# Editing a minibinder against an archaeal DUF2250 protein

The binder covers a helical stretch of its target, a DUF2250 domain-containing protein from Archaea, along with an adjoining loop and nearby strands. This surface mixes tyrosines and a methionine with charged and polar side chains. The binder, 90 residues long, meets it mainly through helices 1 and 4.

Target: MMKKFSNASNKINVILSVFKDGEKLTGRDISERIREKGYDVDEGNLKMFIYYHMQYQYLMKEKVNGVNKYYAV

Starting binder: DKEIVEDEVDNLADILEDFGGSKETKKLAKSVEKAAKKKDKKSYKKAYKKLQKLYNRIKEIAKRGGSNPFLDNVLRLLKNILILLEKLIQ

Backbone model:
Amino acid sequence: MMKKFSNASNKINVILSVFKDGEKLTGRDISERIREKGYDVDEGNLKMFIYYHMQYQYLMKEKVNGVNKYYAV
Amino acid sequence: DKEIVEDEVDNLADILEDFGGSKETKKLAKSVEKAAKKKDKKSYKKAYKKLQKLYNRIKEIAKRGGSNPFLDNVLRLLKNILILLEKLIQ
Repeated sequence: MMKKFSNASNKINVILSVFKDGEKLTGRDISERIREKGYDVDEGNLKMFIYYHMQYQYLMKEKVNGVNKYYAV
Repeated sequence: DKEIVEDEVDNLADILEDFGGSKETKKLAKSVEKAAKKKDKKSYKKAYKKLQKLYNRIKEIAKRGGSNPFLDNVLRLLKNILILLEKLIQ
């Protein structure tokens, strides 16, 4: 019953869809929201996908109180 | 280049944060991060050796477990960091 991502563009759009205006989310926060949408994701695989396909283009990463958080650009 | 290495080591450490159970792998990644922050040639040589050890260990895990895109991408990131460190050690 778990949804599958149809392609990389769909996965990018689903990941971006979990961010509200101005939110900064950890990789765990993103993973949990994606699971709430019905997808089965592994946090490590998610961070890897973000690094190669989204970071510096759709998402930025910064440390907030020593914890890495992502935000939409 | 020094700032790029620090950023890439941080990206590696972040990606491996929840990686399956290897205390040694986490310890090596943390040691690399510390060495890179000191920013001297001796520390970069230490970081290089530790990263090579981590690379070889993950390569063996990937070899024994069959094809694994996650581990393949980790190895690619590690190789890129090793290349950057070679330039800094020169």

All structures and outcomes here are computed, not measured. Each design edits the current lead, initially the starting binder, and is compared with it.

## 1. N73Q

What does N73Q do in the binder's helix 4?

Result: The design is predicted to bind better and becomes the current lead. Like asparagine, the longer glutamine rests against target M48 and Y52 and makes a backbone hydrogen bond with Y52. Binder R76 stops packing against Y52, so the contacts offer no clear reason for the gain.

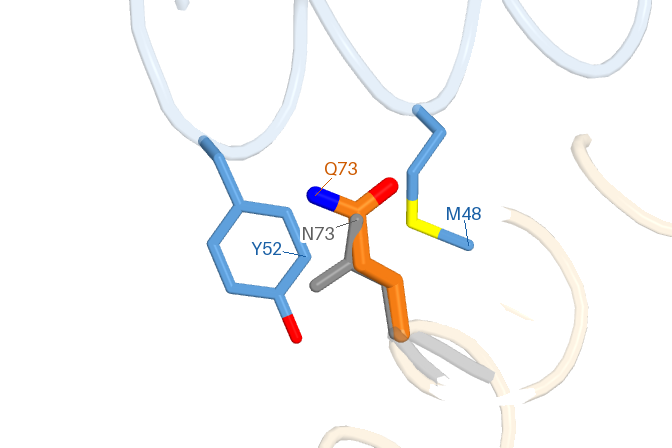
N73Q beside target M48 and Y52, with the old side chain gray, the new one orange and target residues blue. In every panel, a dashed line is a polar contact in that particular model; the description keeps to bonds found in a majority of the models.

## 2. N11S

How does N11S, in helix 1, fare?

Result: Predicted binding is far worse. Asparagine touches target Y51 and hydrogen-bonds to Q55, Y56 and K61, whereas serine keeps only the Y51 contact. Binder D14 also loses its salt bridge to target K61. Serine is probably too short to span these polar partners.

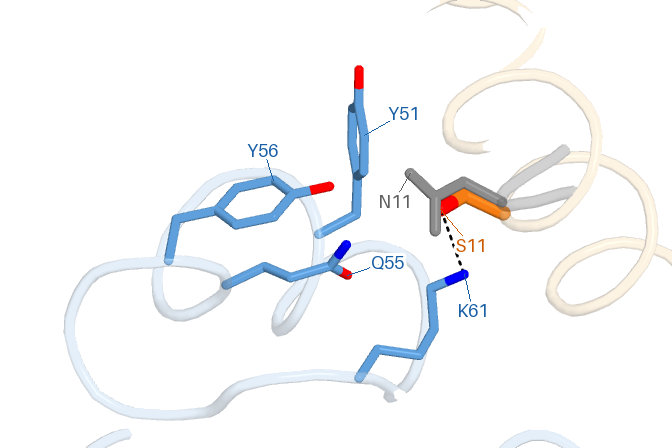
N11S with target Y51, Q55, Y56 and K61.

## 3. F70V

What follows from F70V in helix 4?

Result: The design is predicted to bind far worse and has no reliable docked position. Phenylalanine lies against target G44, N45 and M48. Glycine leaves the helix surface open to a flat ring, and valine likely covers too little of it.

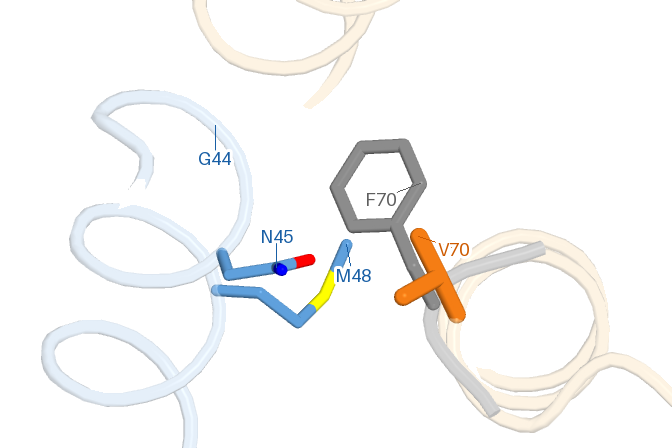
F70V with target G44, N45 and M48.

## 4. F70L/L77A

And F70L/L77A, both in helix 4?

Result: Binding is expected to be far worse, and the binder cannot be placed with confidence. The edits remove the ring over target G44, N45 and M48 and shorten the side chain that meets target Y51. Lost hydrophobic packing is a plausible cause, though neither edit can be blamed alone.

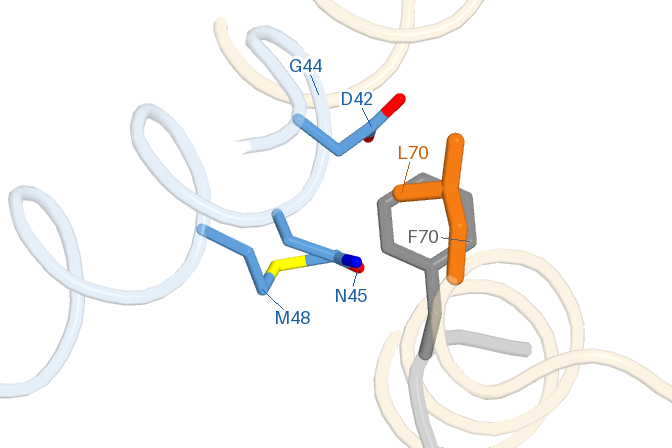
F70L with target D42, G44, N45 and M48.

## 5. D14V/I15V

What happens with D14V/I15V in helix 1?

Result: This pair is predicted to bind far worse, with no dependable model of the complex. In the current lead, binder D14 forms salt bridges with target K47 and K61, hydrogen-bonds to Y70 and touches N68, while binder I15 contacts target K47, M48 and Y51. Valine has neither aspartate's charge nor isoleucine's reach, and either loss could matter.

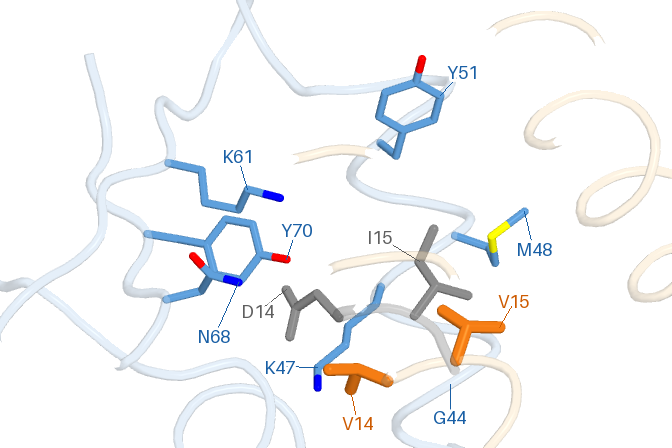
D14V/I15V with target K47, M48, Y51, K61, N68 and Y70.

## 6. D18S/V74A

How does D18S/V74A, spanning helices 1 and 4, compare?

Result: Predicted to bind better, it becomes the current lead. Binder D18 has a salt bridge with target R28 but sits near the like-charged E43. Serine instead nestles against target E43 and K47, hydrogen-bonding to both. Binder A74 only grazes target M48, which valine packs against.

The hydrogen bond from binder D14 to target Y70 disappears, as does the salt bridge from binder E17 to target K47. Relief of repulsion may outweigh these losses, but the two edits are not tested separately.

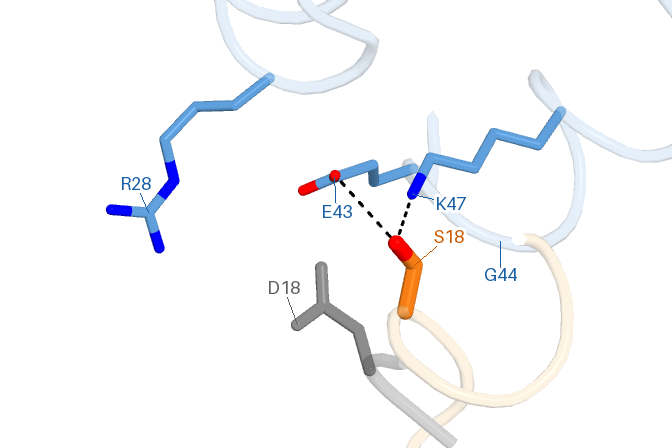
D18S with target R28, E43, G44 and K47.

## 7. N11S

What does N11S do with D18S/V74A in place?

Result: The prediction is for far worse binding. Serine still touches target Y51 but drops the hydrogen bonds to Q55, Y56 and K61. Binder D14 loses its salt bridge to target K61 and its backbone hydrogen bond to K47. New links, from binder D10 to target K61 and binder D14 to target N68, apparently cannot compensate.

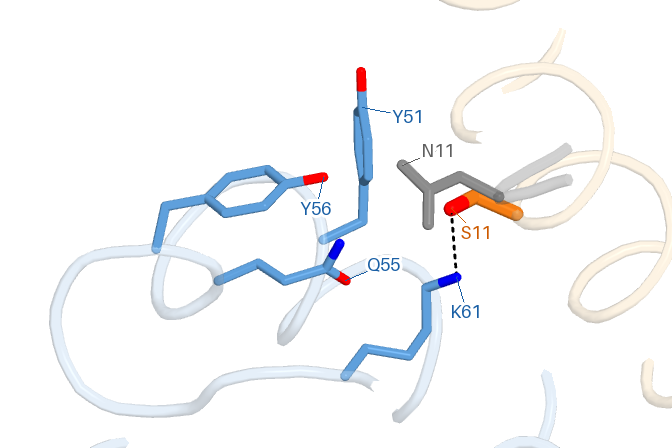
N11S with target Y51, Q55, Y56 and K61.

## 8. V32I

Does V32I, in helix 2, change anything?

Result: Predicted binding stays about the same, and the edit is not kept. Neither valine nor the slightly larger isoleucine has a lasting contact with the target.

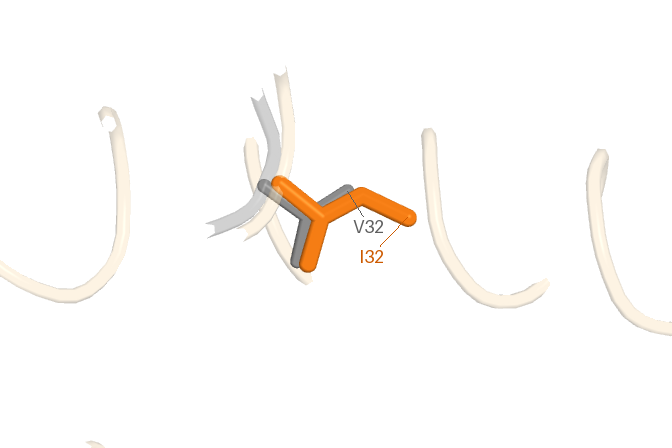
V32I, with no target residue near enough to draw.

## 9. A36V

What about A36V, further along helix 2?

Result: The design is predicted to bind better and takes over as the current lead. Neither residue steadily touches the target, so contacts do not explain the gain. Valine might improve packing within the binder.

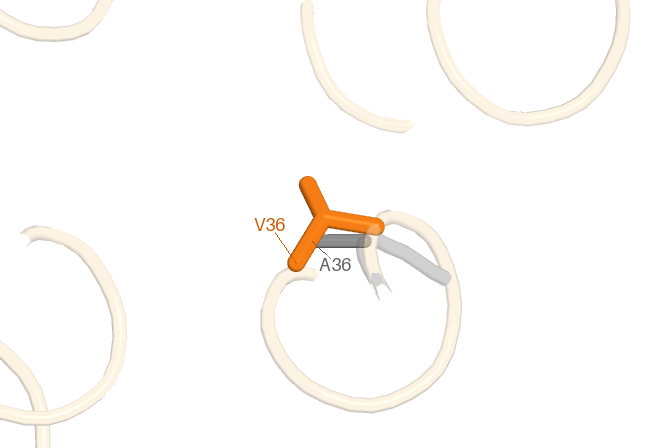
A36V, with no target residue in drawing range.

## 10. K37E

What is the effect of K37E, a charge reversal in helix 2?

Result: Little changes in predicted binding, so lysine stays. Binder K37 lies near the like-charged target K63. Glutamate removes that pairing but forms no steady contact, suggesting that the repulsion costs little.

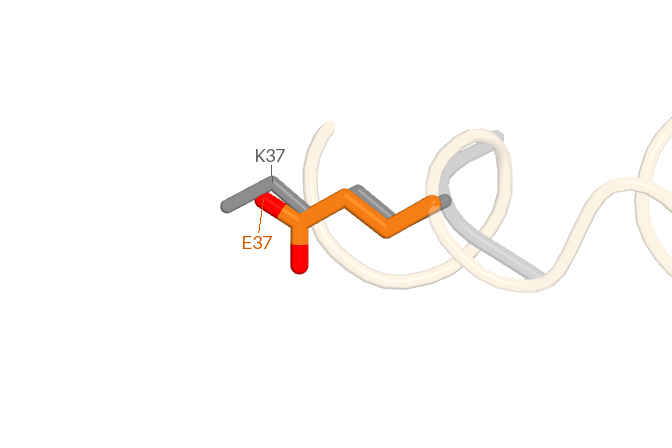
K37E, with no target residue close enough to show.

## 11. S18W

How does S18W fare in helix 1?

Result: It is predicted to bind far worse, and its placement on the target is uncertain. Serine hydrogen-bonds to target E43 and K47. The bulky tryptophan probably crowds this charged spot and cannot reproduce those bonds.

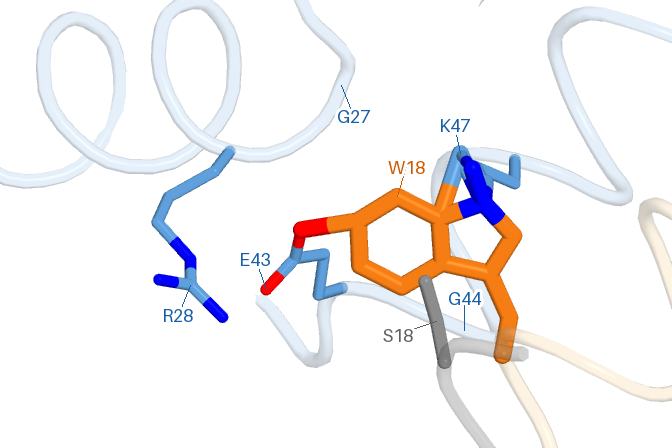
S18W with target R28, E43, G44 and K47.

## 12. F19Y/G20N

What comes of F19Y/G20N, in the loop after helix 1?

Result: The pair is predicted to bind better and is carried forward as the current lead. Neither position holds a target contact before or after. An effect on the loop's shape is possible, but the contacts give no explanation and neither edit can be singled out.

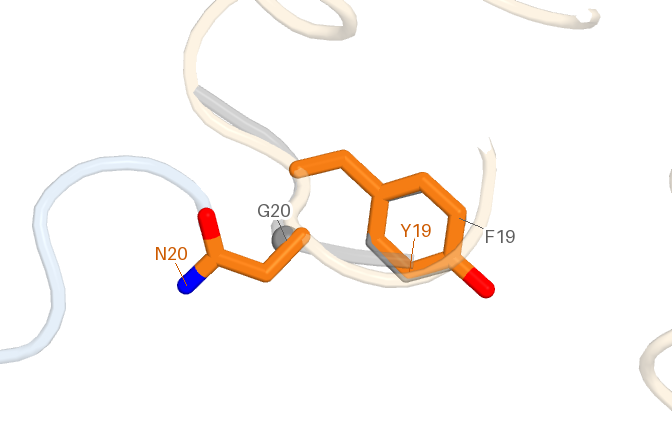
F19Y/G20N, with no target residue near enough to draw.

## 13. N80E

What does N80E do in helix 4?

Result: Binding is expected to be about unchanged, and the current lead stands. Asparagine has no steady target contact, and glutamate merely brushes target Y51, seemingly too lightly to matter.

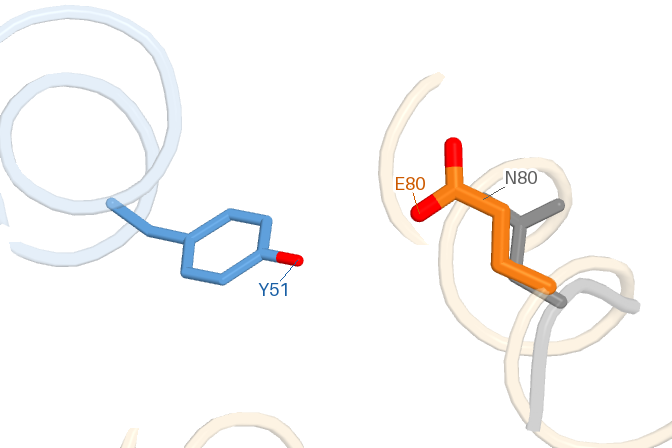
N80E with target Y51.

## 14. I15Y/S18Q

How does I15Y/S18Q, in helix 1, turn out?

Result: Far worse binding is predicted, with no trustworthy docking. Binder I15 fits against target K47, M48 and Y51, and binder S18 bonds to target E43 and K47. Both replacements are larger, so crowding is plausible, though it could come from either.

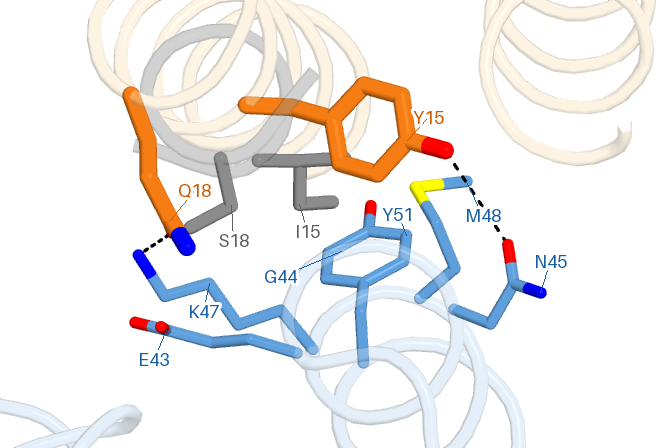
I15Y/S18Q with target E43, K47, M48 and Y51.

## 15. N11S

What does N11S do now that A36V and F19Y/G20N are present?

Result: The design is predicted to bind worse and is set aside. Serine keeps the contact with target Y51 and, this time, a hydrogen bond to K61, which may soften the loss. The bonds to target Q55 and Y56 still vanish, as does binder D14's salt bridge to K61.

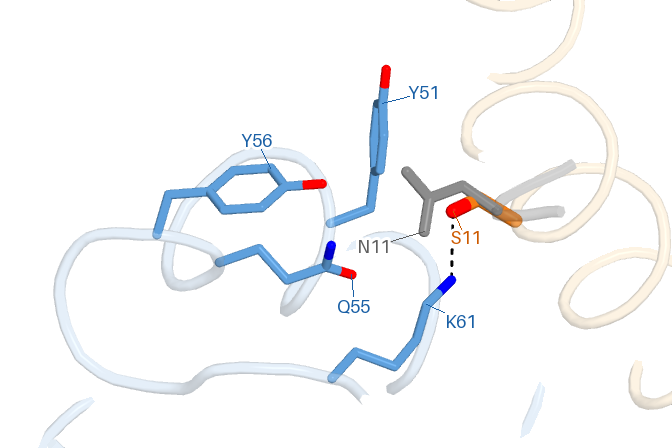
N11S with target Y51, Q55, Y56 and K61.

## 16. L88V

What follows from L88V, near the end of helix 4?

Result: Predicted binding is much the same, so leucine remains. Neither hydrophobic side chain makes steady contact with the target.

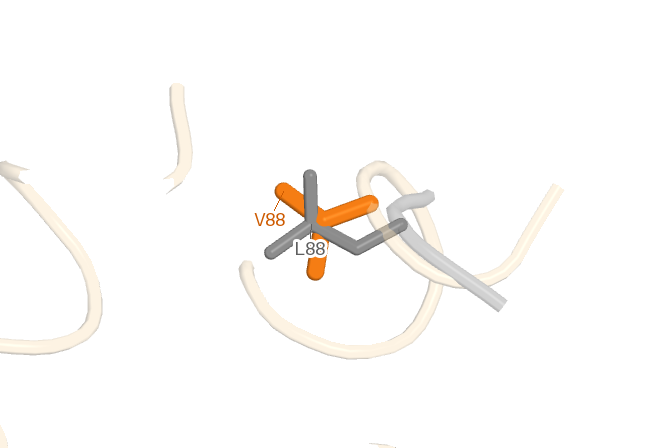
L88V, with no target residue in drawing range.

## 17. D10N

What happens when D10N removes a charge from helix 1?

Result: The design is predicted to bind better and becomes the current lead. Aspartate forms salt bridges with target K61 and K63 and a hydrogen bond to N68, and asparagine keeps only that hydrogen bond. The contacts alone do not explain the gain. The bridges may be dispensable because binder D14 and E33 also pair with those lysines.

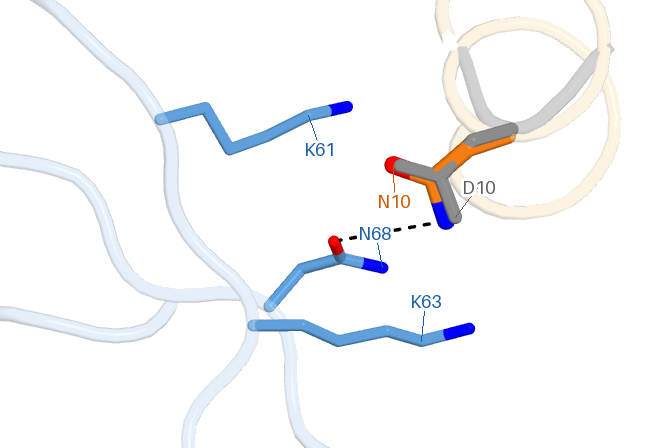
D10N with target K61, K63 and N68.

## 18. E8R/L77F

How does E8R/L77F, in helices 1 and 4, compare?

Result: Predicted binding is worse, and the edits are dropped. Binder R8 keeps glutamate's hydrogen bond to target Y51 but not its packing. Binder F77 still meets Y51 but loses leucine's backbone hydrogen bond to target Y52.

Binder I15 also parts from target Y51, Q73 loses its hydrogen bond to target Y52, and N10 its bond to target N68. Binder D14 gains a bond to target N68, and S18 gains packing against target K47. The larger side chains may disturb the fit around the tyrosines, though their effects cannot be separated.

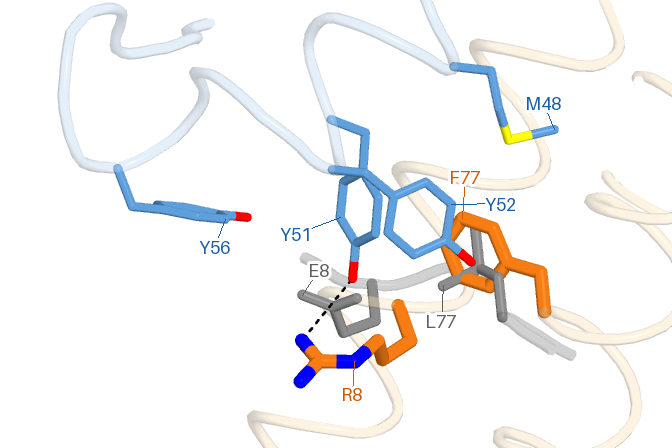
E8R/L77F with target M48, Y51, Y52 and Y56.

## The best design

Design 17 is the best overall, carrying D10N, D18S, F19Y, G20N, A36V, N73Q and V74A. It is predicted to bind far better than the starting binder, and its interface is modelled with confidence.

Final binder: DKEIVEDEVNNLADILESYNGSKETKKLAKSVEKAVKKKDKKSYKKAYKKLQKLYNRIKEIAKRGGSNPFLDQALRLLKNILILLEKLIQ

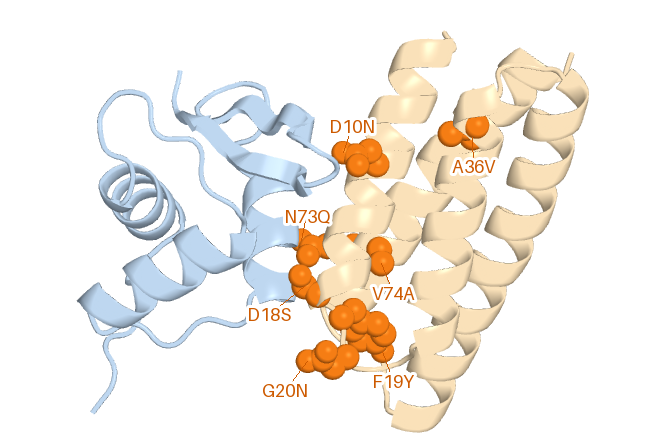
The final complex, with the target pale blue, the binder pale orange and side chains that differ from the start as orange spheres.

## What this target wants from a binder

The predictions favor hydrophobic cover over target G44, M48 and Y51, supplied by an aromatic ring at binder position 70 and aliphatic side chains at I15 and L77. Binder E8 also meets target Y51, and glutamine is preferred to asparagine at 73, beside target M48 and Y52.

Along helix 1, they favor asparagine at 11, reaching target Q55, Y56 and K61, and an acidic D14 between target K47 and K61. Neutral asparagine suits position 10, and a small, uncharged serine appears to suit 18, next to target E43.

They argue against shortening binder N11, replacing F70 with valine or putting tryptophan at 18. The evidence for D14, I15, L77, E8 and serine over aspartate at 18 is less direct, since it comes from paired edits. More salt bridges do not necessarily improve predicted binding, and edits away from the interface, such as A36V, can help.